# Side-chain changes in a nanobody against a Barnesiella DUF721 protein

A tyrosine is the only aromatic residue in the mostly helical site examined here, on a DUF721 domain-containing protein from Barnesiella. All structures and outcomes below are computational predictions from a structural model, plausible but not measured or verified by experiment.

Target sequence, possibly one domain of the protein: MQRKETQSIGDILDEILQTQKLDIGLDGARARQAWQETMGEVVAQYTEQLSYEKGTLIVTLTSAILRNELFMCRSQIIQKLNDKIGRQTIQNIIFK

Starting nanobody: QVQLVESGGGSVQAGGSLRLSCAASGNVSSLAIMGWFRQGPGKEREGVASILLQIDLTYYTDSVKGRFTISQDNAKNTIYLQMNSLKPEDTAMYFCAGQGRGRDLGFFGFNGDYWGRGTQVTVSS

Numbering is sequential along each chain and follows no antibody scheme. At the start, the binder's CDR2 lay against target residues M39 to V42 and M72 to K80, while CDR3 met E41, V42, Y46, L66 and E69. Each mutant was made from, and compared with, the best design up to that point, called the working design.

## 1. G102V/F108N

G102V/F108N ranked lower than the starting design. In CDR3, the backbones of G102 and F108 had hydrogen-bonded to target Y46 and E69, respectively. The mutant could not be placed reliably on the target. Losing glycine's flexibility or phenylalanine's bulk may have disturbed the loop.

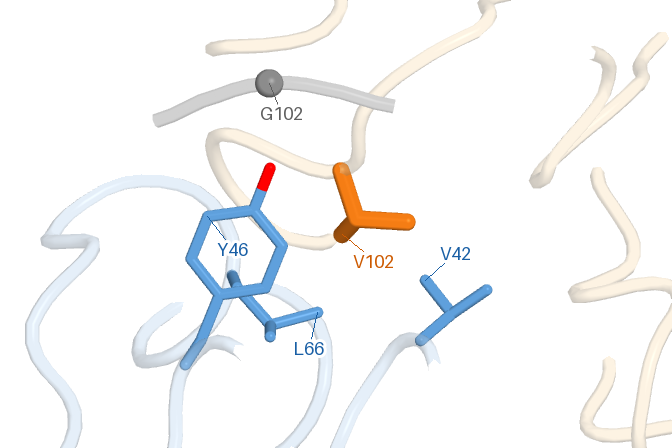
G102V, laid onto the earlier design's pose near target V42, Y46 and L66, with the old side chain gray, the new one orange and target residues blue. Throughout, dashed lines are the polar contacts of just the one model drawn; some don't hold up in repeat predictions, and the text doesn't count them.

## 2. L57I/R101Q

The calculation disfavored L57I/R101Q. Binder L57 in CDR2 had rested against target C73, Q76 and I77, and R101 in CDR3 had paired with target E41 and touched V42. The mutant's position was uncertain, so neither the altered branching nor the lost charge could be singled out.

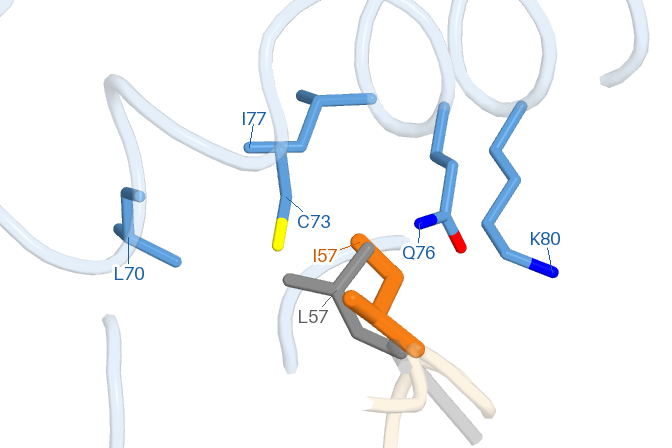
L57I beside target C73, Q76 and I77.

## 3. Q54R/Y59I

Q54R/Y59I was less likely to bind, by the model. In CDR2, Q54 had lain over target G40 and hydrogen-bonded to the backbone of E41 and V42, while Y59 covered target M72 and C73. No dependable binding mode emerged, and either change could have been responsible.

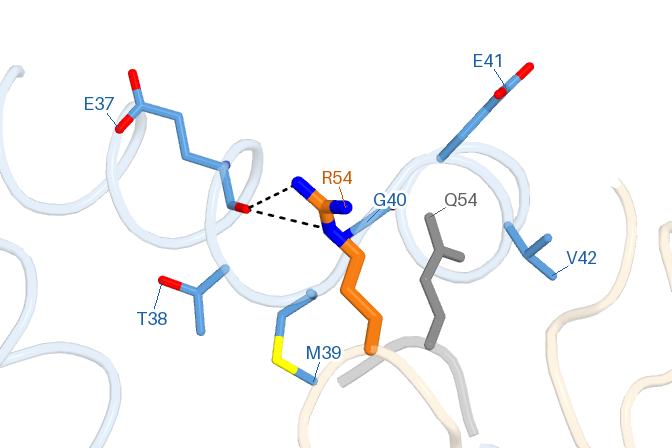
Q54R near target G40, E41 and V42.

## 4. D104E/L105P

Predicted affinity was much higher with D104E/L105P. In CDR3, D104 had only grazed target I65, whereas the longer glutamate hydrogen-bonded to target S63 and lay against S63 and I65. Proline kept leucine's contacts with target V42, Y46 and L66, although the backbone hydrogen bond to L66 was lost. Longer reach and a stiffer loop may both have contributed. This mutant became the working design.

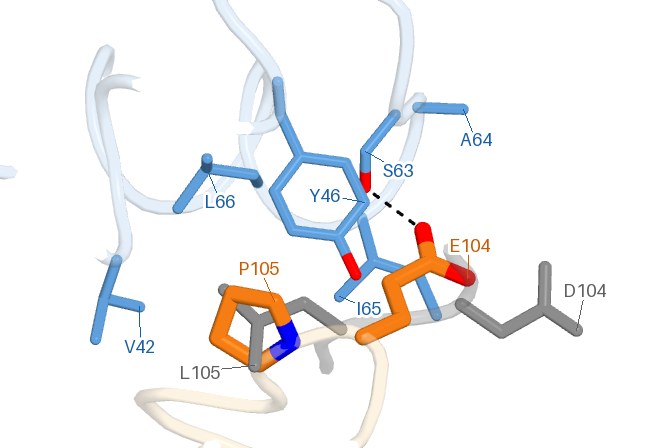
D104E/L105P among target V42, Y46, S63, I65 and L66.

## 5. Q54L

Q54L ranked far lower. In the working design, binder Q54 covered target G40 and hydrogen-bonded to the E41 backbone, and the mutant had no trustworthy placement. Leucine is similar in size but cannot form side-chain hydrogen bonds, which suggested that this exposed backbone needed a polar partner.

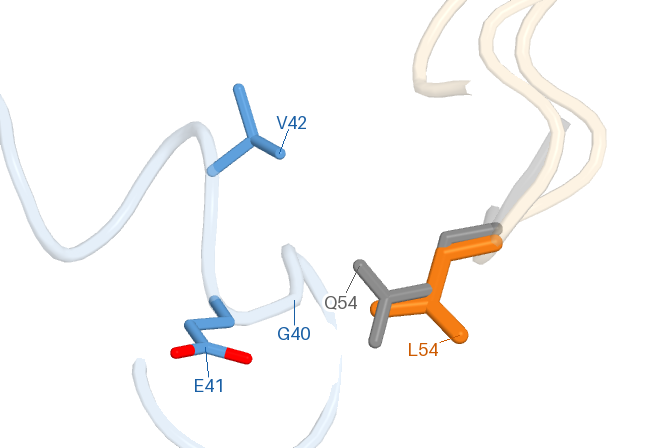
Q54L beside target G40, E41 and V42.

## 6. R101W

R101W was expected to hurt considerably. Binder R101 touched target V42 in this working design, and tryptophan touched both V42 and E41, so the contacts did not explain the drop. A flexible, positive side chain may suit the acidic E41 better than a rigid ring does.

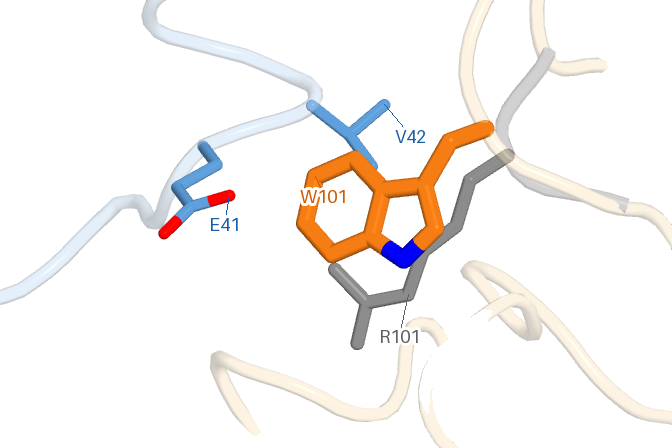
R101W against target E41 and V42.

## 7. E104D/F108L

The calculation strongly disfavored E104D/F108L. The shorter aspartate kept the hydrogen bond to target S63 but no longer packed against S63 or I65. L108 lost the backbone hydrogen bond to target E69, and binder R101 left V42. CDR3 appeared to loosen at several points, though the two changes were not separated.

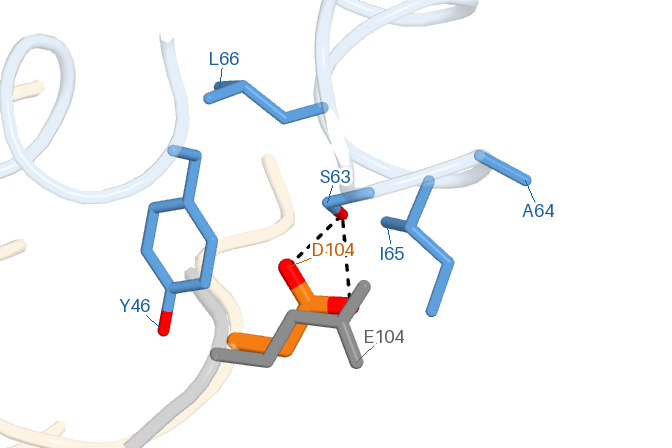
E104D near target Y46, S63 and I65.

## 8. Q54S

With Q54S, predicted affinity was lower. Serine only brushed target T38, M39 and G40, giving up glutamine's close fit on G40 and its bond to the E41 backbone. Together with Q54L, this implied that the position needed length as well as polarity.

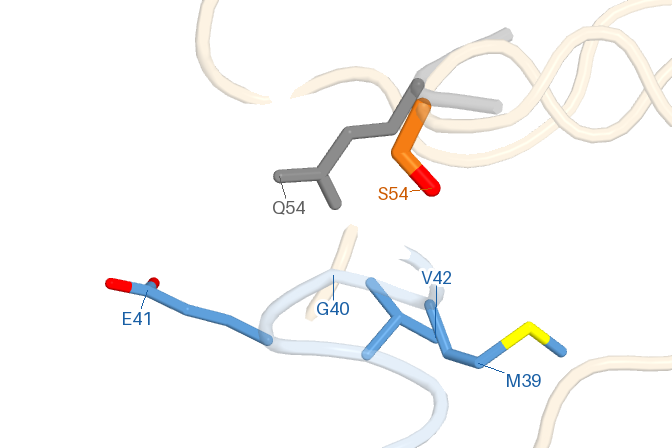
Q54S near target M39, G40 and E41.

## 9. E104L

E104L ranked lower. Leucine settled against target Y46, in place of glutamate's contacts with S63 and I65 and its hydrogen bond to S63. A nonpolar contact evidently did not make up for a side chain able to reach the serine and bond to it.

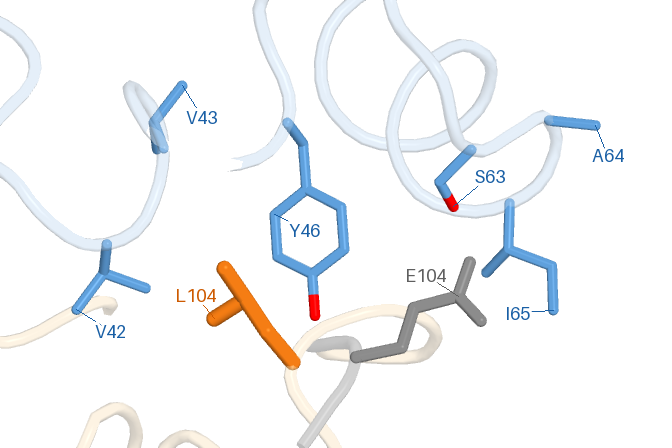
E104L among target Y46, S63 and I65.

## 10. R101H/F108M

By the model, R101H/F108M was less likely to bind. Histidine retained the contact with target V42, while methionine kept the backbone bond to target E69 and added packing against E69 and M72. The contacts left this result unexplained, although histidine is mostly neutral and would not replace arginine's charge.

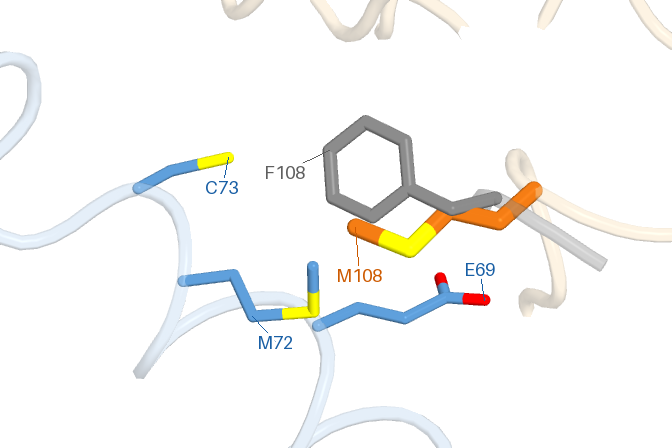
F108M beside target E69, M72 and C73.

## 11. L52R/T58G

Predicted affinity fell sharply with L52R/T58G. In CDR2, L52 had skimmed target V43, and arginine made only faint contact with V42, V43, L66 and E69. G58 preserved threonine's backbone bond to target Q76. In CDR3, however, E104 stopped packing against S63 and P105 against V42. A bulky charge near nonpolar residues, or a more flexible CDR2, may have shifted the binder.

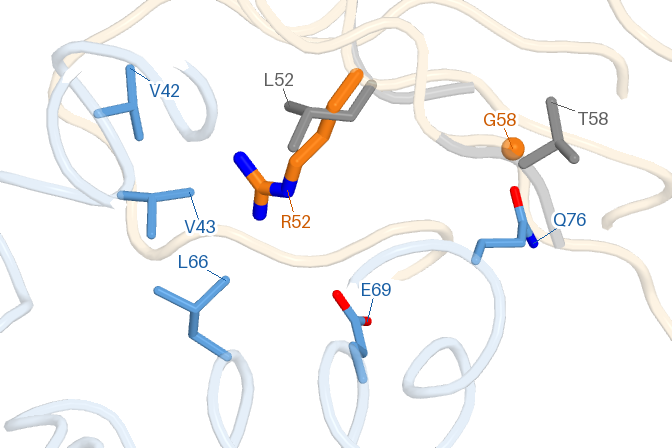
L52R/T58G near target V42, V43, L66, E69 and Q76.

## 12. R103D/F108L

R103D/F108L was disfavored by the calculation. CDR3 position 103 stayed at the fringe of target Y46 with either residue, while L108 again lost the backbone bond to target E69. That loss may have mattered, but the charge reversal could also have been unfavorable near a site containing E41 and E69.

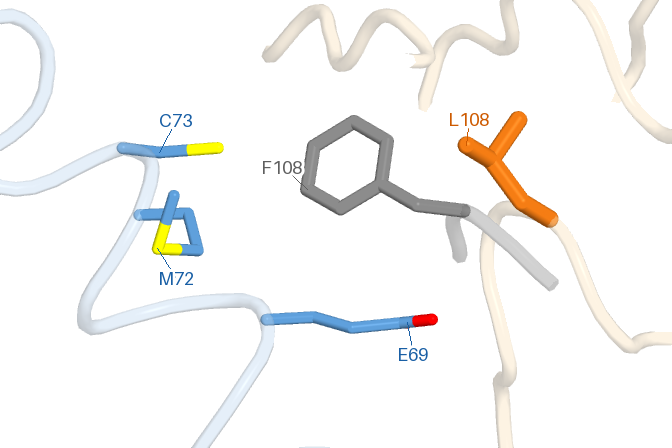
F108L near target E69, M72 and C73.

## 13. P105L

Restoring leucine with P105L gave a design that ranked lower. Both residues sat against target V42, Y46 and L66, so the contacts did not distinguish them. This single change showed that proline was favored in its own right alongside E104, perhaps because its ring held CDR3 in a suitable shape.

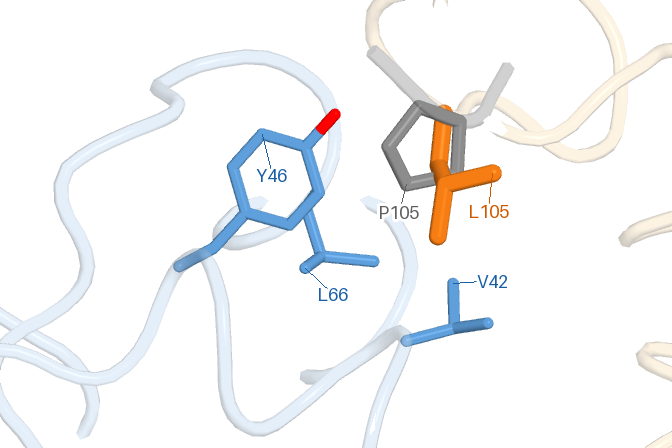
P105L against target V42, Y46 and L66.

## 14. I55A

I55A was expected to help greatly. In CDR2, alanine kept isoleucine's contact with target M39 but not its backbone hydrogen bond to target K80. The neighboring binder residue D56 gained a salt bridge with K80, suggesting that the smaller side chain let the loop settle and the charges pair. This mutant became the working design.

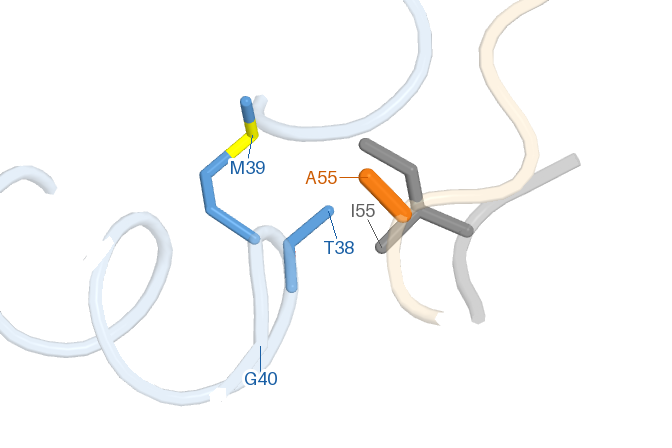
I55A beside target T38, M39 and G40.

## 15. T58S/R101N

T58S/R101N had lower predicted affinity. Serine kept the backbone bond to target Q76 but lost threonine's side-chain hydrogen bond to it. Binder R101 formed a salt bridge with target E41 in this working design, whereas the short, neutral asparagine only grazed V42 and Q45. Either loss could account for the result.

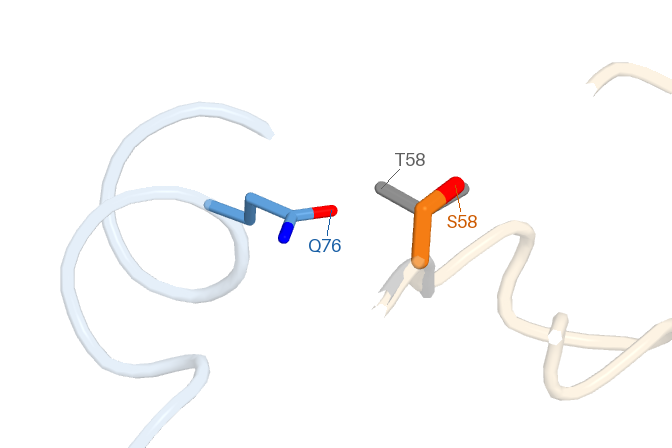
T58S beside target Q76.

## 16. R101N/F107Y

R101N/F107Y ranked much lower. Asparagine again gave up the salt bridge with target E41 and scarcely reached V42. In CDR3, F107 had lain against target E69 and C73 and bonded to E69 through its backbone, but tyrosine held no consistent contact. Binder Q54 also stopped packing against E41. The added hydroxyl may have fitted poorly, although it was not tested alone.

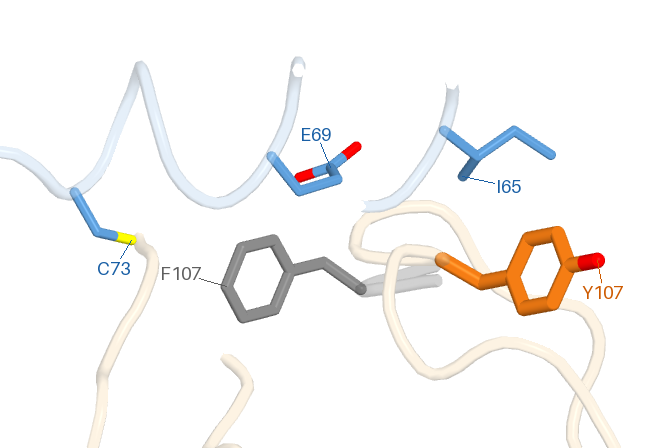
F107Y near target I65, E69 and C73.

## The best design

The best design carried I55A/D104E/L105P. It ranked far higher than the starting nanobody, and its interface was predicted with confidence.

Final sequence: QVQLVESGGGSVQAGGSLRLSCAASGNVSSLAIMGWFRQGPGKEREGVASILLQADLTYYTDSVKGRFTISQDNAKNTIYLQMNSLKPEDTAMYFCAGQGRGREPGFFGFNGDYWGRGTQVTVSS

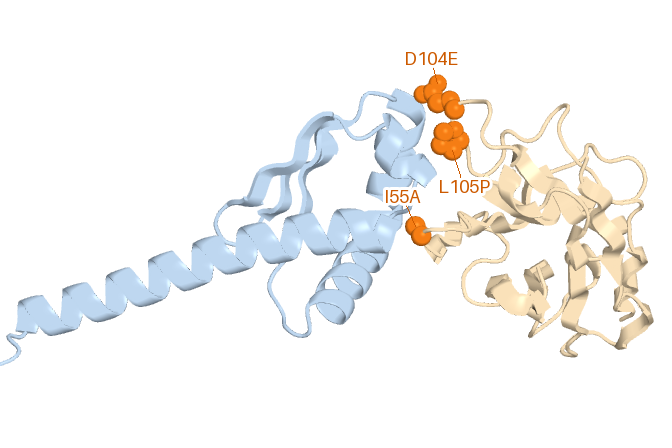
The final complex, with the target pale blue, the binder pale orange and the side chains that differ from the start as orange spheres.

## What the target wants from a binder

In CDR3, the predictions favored proline at 105 against the nonpolar patch of target V42, Y46 and L66, and a long, polar glutamate at 104 reaching S63 and I65. Arginine at 101, beside target E41 and V42, was preferred to tryptophan and to every paired change tried there. F107 covered target E69 and C73.

In CDR2, the predictions favored glutamine at 54 for the backbone of target E41 and V42, and a small alanine at 55 against M39, with D56 paired to K80. L57, T58 and Y59 supplied nonpolar packing and hydrogen bonds along the target helix from M72 to K80, although they were only changed in pairs.

The single changes argued against a short or nonpolar residue at 54, isoleucine at 55, a bulky ring at 101, and leucine at 104 or 105. Replacing F108 was also disfavored each time, but always alongside another change. Added contact alone was no guide, since mutants with tryptophan at 101 or methionine at 108 touched more of the target and still ranked lower.